A lone valine sat among alanines on a helix of the target, a TonB C-terminal domain-containing protein from Stenotrophomonas. Its small neighbours left it standing out as a greasy knob, with glutamates on either side. The binder was a helical miniprotein of 72 residues.

Target sequence: MQRIDCLQAATPSEEAEEAVQKAAYVEAIRAQVLAQWVKPYTVHRGQLCPVMIHQAPGGHVIQFKVEAPCEFEAEGMNSLERAVLASSPLPYYGFEQVFSPRIRLRFLAE

Starting binder: QKKKEKFLKMTAKYFALIYKAIRNGDFAKAYELATGFAKFLRKNGASPEFIKLVYNFILYYMRKYKKKKKKQ

The predicted pose of the binder on its target:
Amino acid sequence: MQRIDCLQAATPSEEAEEAVQKAAYVEAIRAQVLAQWVKPYTVHRGQLCPVMIHQAPGGHVIQFKVEAPCEFEAEGMNSLERAVLASSPLPYYGFEQVFSPRIRLRFLAE
Amino acid sequence: QKKKEKFLKMTAKYFALIYKAIRNGDFAKAYELATGFAKFLRKNGASPEFIKLVYNFILYYMRKYKKKKKKQ
Repeated sequence: MQRIDCLQAATPSEEAEEAVQKAAYVEAIRAQVLAQWVKPYTVHRGQLCPVMIHQAPGGHVIQFKVEAPCEFEAEGMNSLERAVLASSPLPYYGFEQVFSPRIRLRFLAE
Repeated sequence: QKKKEKFLKMTAKYFALIYKAIRNGDFAKAYELATGFAKFLRKNGASPEFIKLVYNFILYYMRKYKKKKKKQ
């Protein structure tokens, strides 16, 4: 649980370790998408675009959605969608215990 | 509470930098970052067993990327 509703001591290392595993998973997904992304000229350094990826077990992409606010223009959004679809199946092996059917990512243009 | 947020932010940043180095084929940089990350995790109370598991995640992904680049 991300929220702690009562005053308490720091959570045990198990919670921290799960958070580290989840970070590895999310960042591996982002890395795989970025490897497929052909960035168009309309996307400029520093622009940020949040997205949601809906997937089945095994990393199979079901749906991609750009979330507001996204600083990319339509061409940038479409190119990112193509990269996400081309990345399917997303990383799954070794991440089964931290798998999520809905993944929110932010893409920062470099 | 603030310490937890800083830990999570730094963890995500380390993975982002490591995977970027791997994606760019800079495996020497990826190993350097992984070493720094291990020191960071140790400082924050992570067990040696967990640190080894994190190394295995990074090595697995690095090997996967090496194979993928060869198939291009």

That valine was the target's V20, and the binder's F7, T11, F15, F37 and F50 gathered around it. Every structure and outcome here came from computer predictions, with nothing measured in a lab. Each variant was built on the running best, initially the starting binder.

## Variant 1: F50A

F50A removed a ring on the binder's third helix that lay against the target's E17, V20 and Q21. Judged against the running best, it conferred greatly diminished predicted binding. No reliable pose emerged, probably because a methyl group could not cover the surface that the ring had buried.

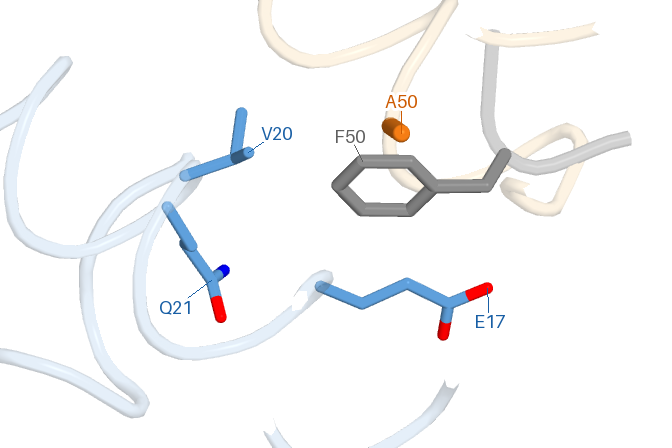
F50A, with the old side chain in gray, the new one in orange, and target residues E17, V20 and Q21 in blue. Here and below, any dashes link polar atoms that lie close in one sampled model; a bond that most other predictions lack is treated as absent in the text.

## Variant 2: T11F

T11F enlarged a threonine on the binder's first helix that rested on the target's V20. The predicted effect was much weaker binding. The binder could not be placed with confidence, suggesting that there was too little room for a ring.

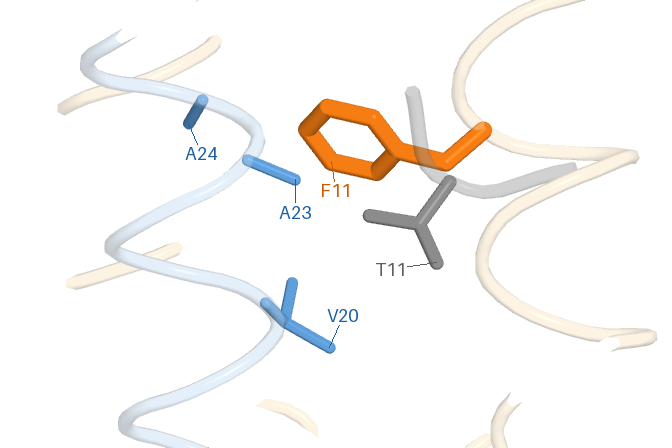
T11F beside target residues V20, A23 and A24.

## Variant 3: A12V

A12V added two methyl groups to a first-helix alanine that only grazed the target's A23 and E27. Tighter binding was computed, and this became the running best. The valine settled against E27, plausibly covering the nonpolar stem of that glutamate.

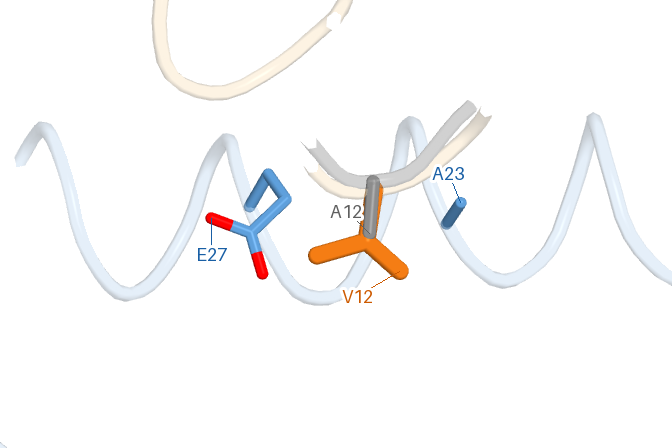
A12V with target residues A23 and E27.

## Variant 4: F7V

F7V shrank a first-helix residue that covered the target's A16 and V20. The binder was now predicted to bind far less readily. It had no dependable pose; valine kept the hydrophobic character but presumably lacked the reach of phenylalanine.

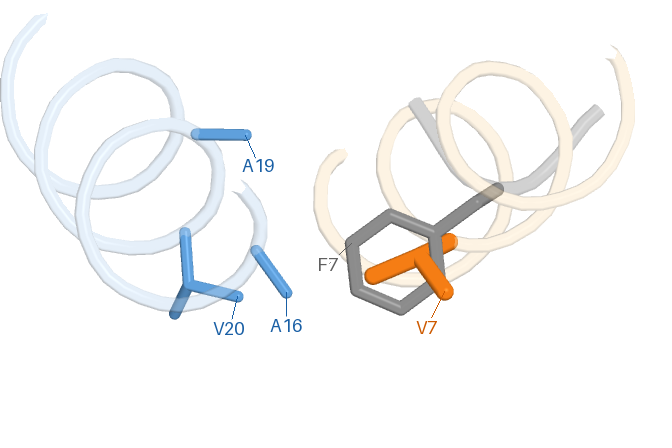
F7V with target residues A16, A19 and V20.

## Variant 5: K20R

K20R exchanged one positive residue for another on the first helix. The lysine had formed a salt bridge with the target's E110 at the start, but hardly reached it in the running best. Against that design, the mutation conferred sharply diminished predicted binding. Arginine also just brushed E110, while the binder's S47 gained a hydrogen bond to the target's E17. These contacts did not explain the drop.

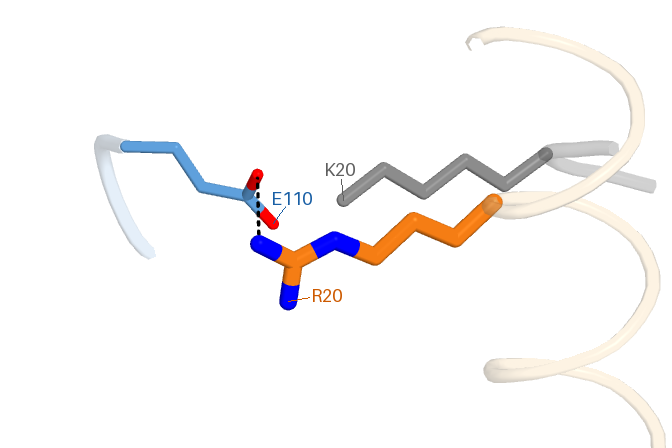
K20R near the target's E110.

## Variant 6: L8Y

L8Y replaced a first-helix leucine that skimmed the target's A19. The expected effect was weaker binding, so leucine stayed. Tyrosine lay against the target's A19 and A23, but the added contact brought no benefit, and the cause of the loss was unclear.

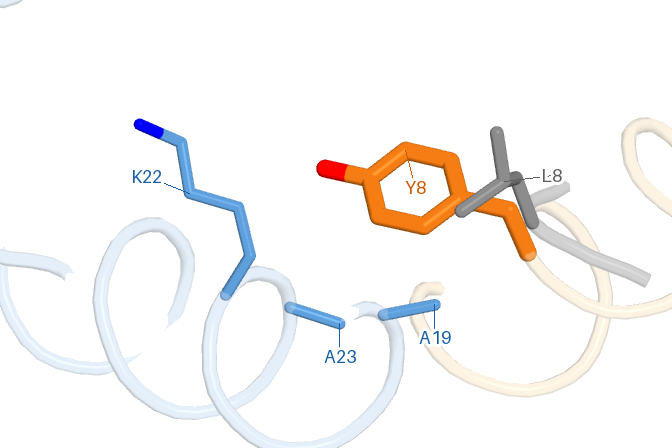
L8Y with target residues A19, K22 and A23.

## Variant 7: F15D

F15D put an acid in place of a first-helix ring spanning the target's V20, A23, A24 and E27. Computed binding was far weaker, and no trustworthy pose remained. Aspartate probably cost the binder twice, removing a broad nonpolar contact and bringing negative charge close to E27.

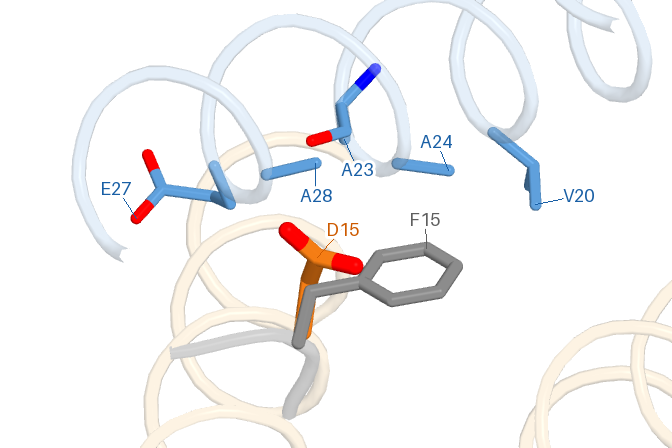
F15D laid onto the earlier design's pose, with target residues V20, A23, A24, E27 and A28.

## Variant 8: K4H

K4H changed the first-helix lysine that formed a salt bridge with the target's E15. As modelled, the binder now bound much less readily. Its placement became uncertain, perhaps because histidine, shorter and mostly uncharged, could not sustain the pairing.

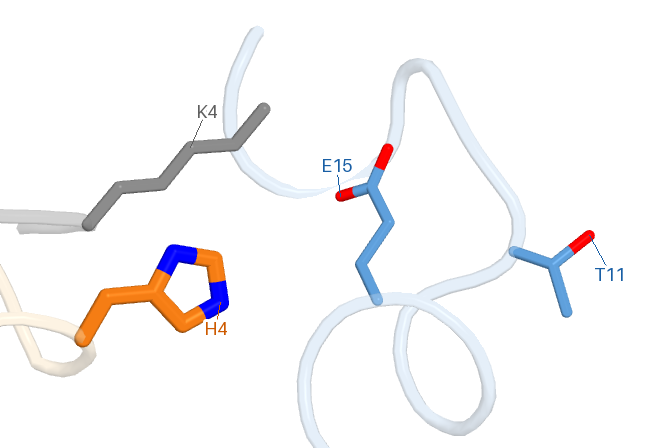
K4H with the target's T11 and E15.

## Variant 9: L41F

L41F enlarged a second-helix leucine in marginal contact with the target's V20. Relative to the running best, it conferred greatly reduced predicted binding. No convincing pose was found. The ring may have crowded the binder side chains already surrounding V20.

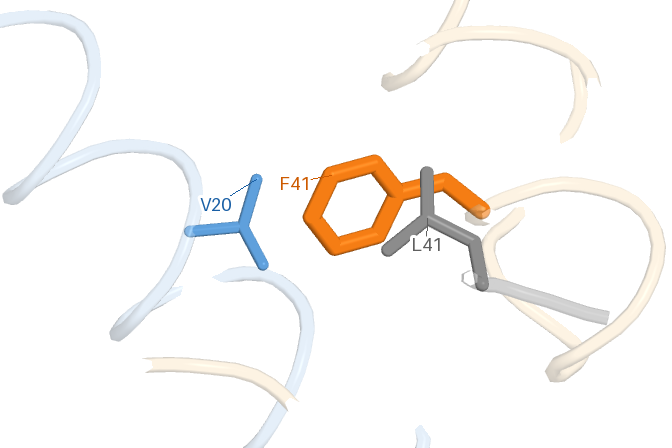
L41F near the target's V20.

## Variant 10: A46L

A46L lengthened an alanine in the loop between the second and third helices, which had no consistent target contact. The predicted effect was much stronger binding, and the mutation joined A12V in the running best. Leucine reached the target's A16 and E17, apparently extending the buried patch one helical turn beyond V20.

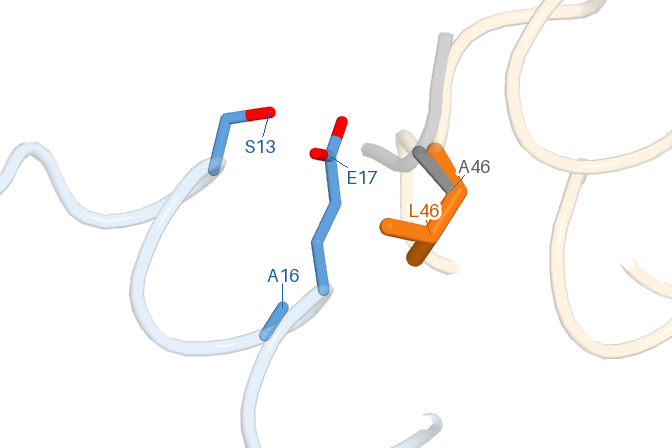
A46L with target residues S13, A16 and E17.

## Variant 11: T11A

T11A trimmed the binder threonine resting on the target's V20. The computed result was weaker binding, and threonine was kept. Alanine only grazed the target's A23, while the binder's F7, V12 and F37 picked up contacts with the target's A19, A23 and V20, respectively. In this design, those gains seemingly fell short of replacing the threonine's fit.

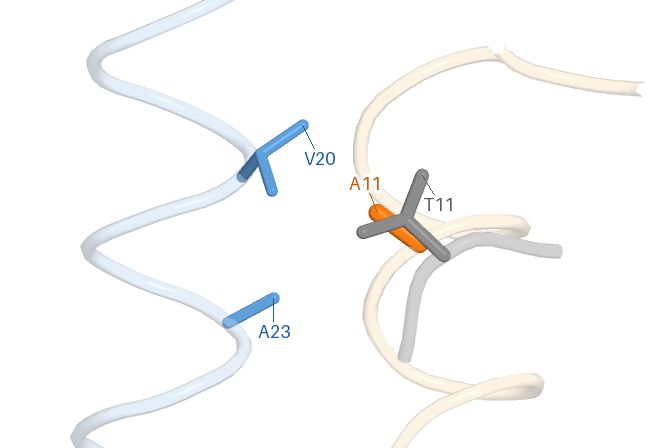
T11A with target residues V20 and A23.

## Variant 12: Y61E

Y61E swapped a third-helix tyrosine, in faint contact with the target's A31, for glutamate. The binder was now predicted to bind more readily, and the mutation was carried forward with A12V and A46L.

The glutamate itself merely skimmed the target's A28, but other contacts shifted. The binder's R23 gained a salt bridge to the target's E110 and left the target's A35, while the binder's Y65 gained a hydrogen bond to the target backbone at Q32. The binder's V12 came off the target's E27, and its Y19 lost a hydrogen bond to the target backbone at A24. The benefit may therefore have been indirect, arising from this rearrangement.

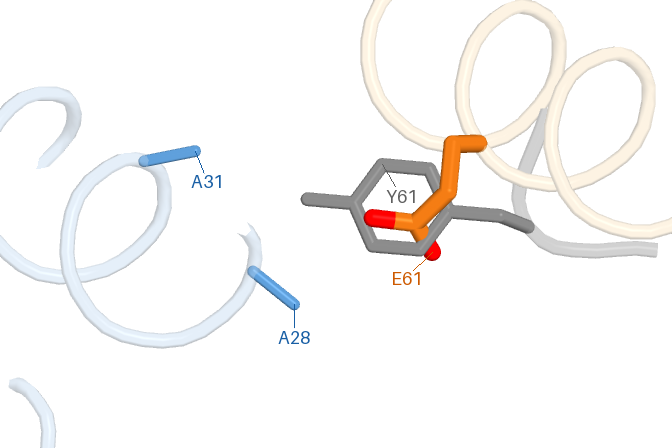
Y61E with target residues A28 and A31.

## Variant 13: L8Y

L8Y was tried on the updated design, where leucine still scarcely met the target's A19. Judged against the running best, it conferred no real change in predicted binding and was not kept. Tyrosine contacted the target's A19, K22 and A23. The binder's F7 gained the target's A19 and its V12 gained A23 and E27, but its T11 lost V20. In neither background did the wider contact appear to help.

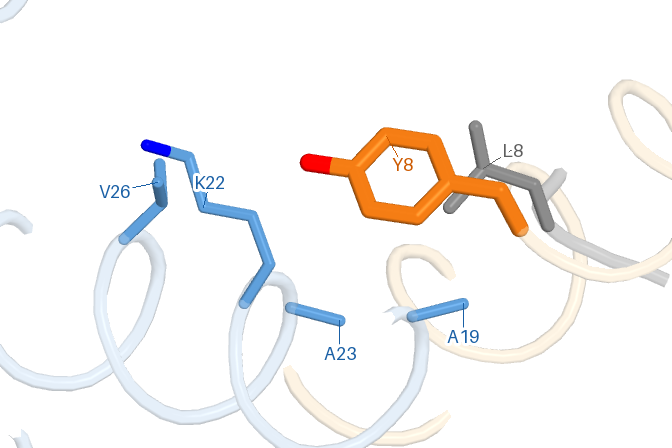
L8Y with target residues A19, K22, A23 and V26.

## Variant 14: T11A

T11A again shortened the binder threonine lying on the target's V20, this time with Y61E present. Binding was expected to be neither stronger nor weaker, so the running best stood. Alanine lightly touched the target's V20 and A23, while the binder's F7 and L8 closed onto the target's A19, and its V12 onto A23. Neighbours may have compensated more fully in this background.

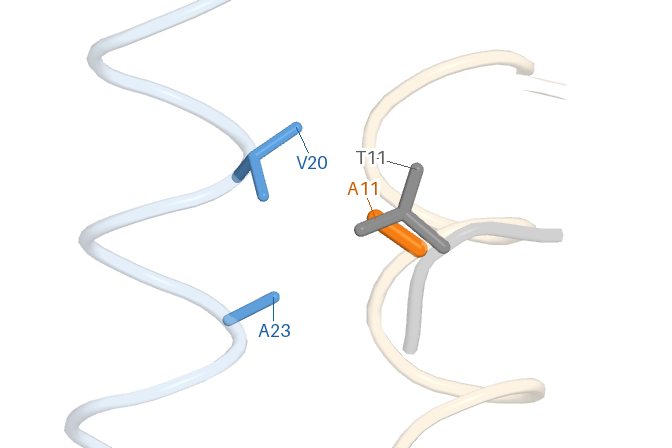
T11A beside target residues V20 and A23.

## Variant 15: A16S

A16S added a hydroxyl to the binder's own A16, a first-helix residue at the fringe of the target's E27. Computed binding was essentially unaltered, and alanine stayed. Serine made the same slight contact, probably too little to matter.

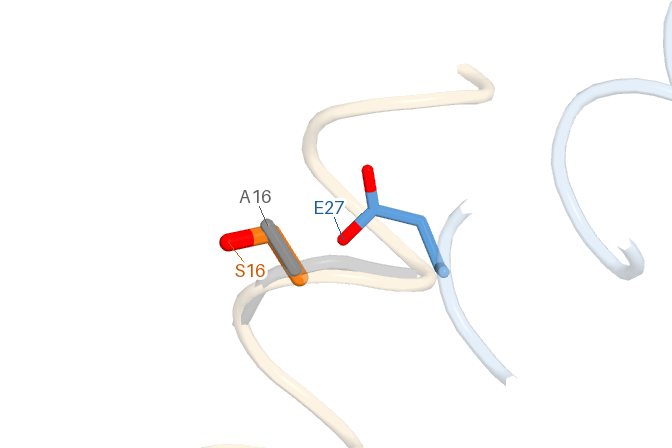
The binder's A16S near the target's E27.

## Variant 16: K20R

K20R was repeated with the lysine still only just reaching the target's E110. The binder was predicted to bind as before, and lysine was retained. Arginine was equally marginal against E110, so the local contacts did not reveal why the same mutation had been so costly earlier.

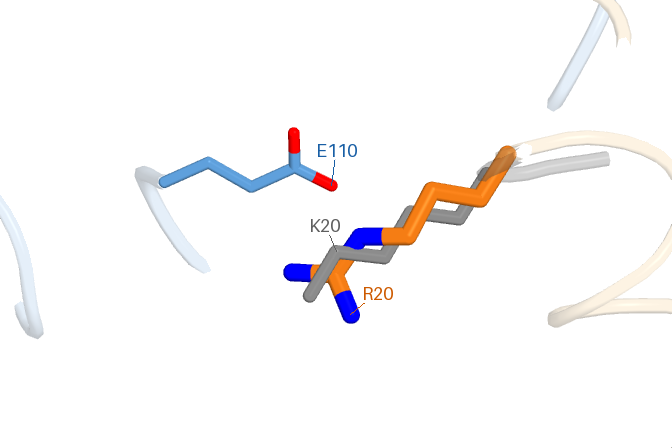
K20R beside the target's E110.

## What the predictions favored

The overall best carried A12V, A46L and Y61E. It had a confidently modelled interface and was predicted to bind far better than the start.

Final binder: QKKKEKFLKMTVKYFALIYKAIRNGDFAKAYELATGFAKFLRKNGLSPEFIKLVYNFILYEMRKYKKKKKKQ

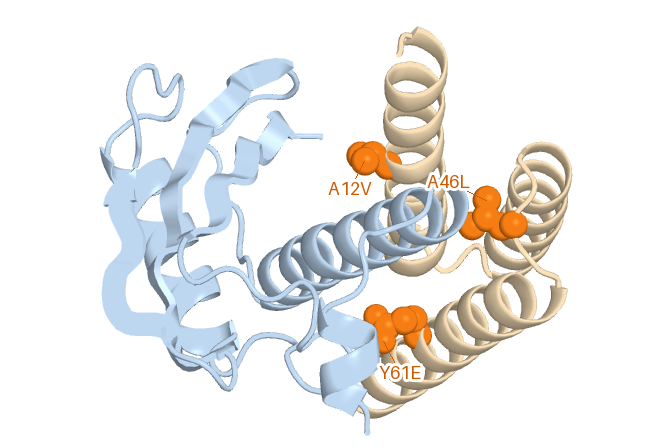
The final complex, with the target in pale blue, the binder in pale orange, and the side chains changed by A12V, A46L and Y61E as orange spheres.

The predictions favored a close-fitting hydrophobic collar around the target's V20, built from the binder's F7, F15 and F50. Each of these rings proved very costly to replace with the smaller or charged residue tried. Binder position 11 suited a small side chain, with threonine the safer choice and alanine tolerated in only one background. At the collar's edges, aliphatic growth helped: valine at 12 and, above all, leucine at 46.

Farther along the target helix, the binder's Y19 and Y65 covered the surface around the target's A31, and its F57 met the target's loop residue F95, though none of these was tested. Positive binder residues paired with target glutamates at both ends, K4 with E15 and the untested R23 with E110. At the binder's peripheral position 61, glutamate was preferred to tyrosine.

The changes to avoid, on these predictions, were shrinking the binder's central phenylalanines, putting an acid at 15, giving up the lysine at 4, and forcing rings into 11 or 41. Tyrosine at 8 and arginine at 20 were neutral at best.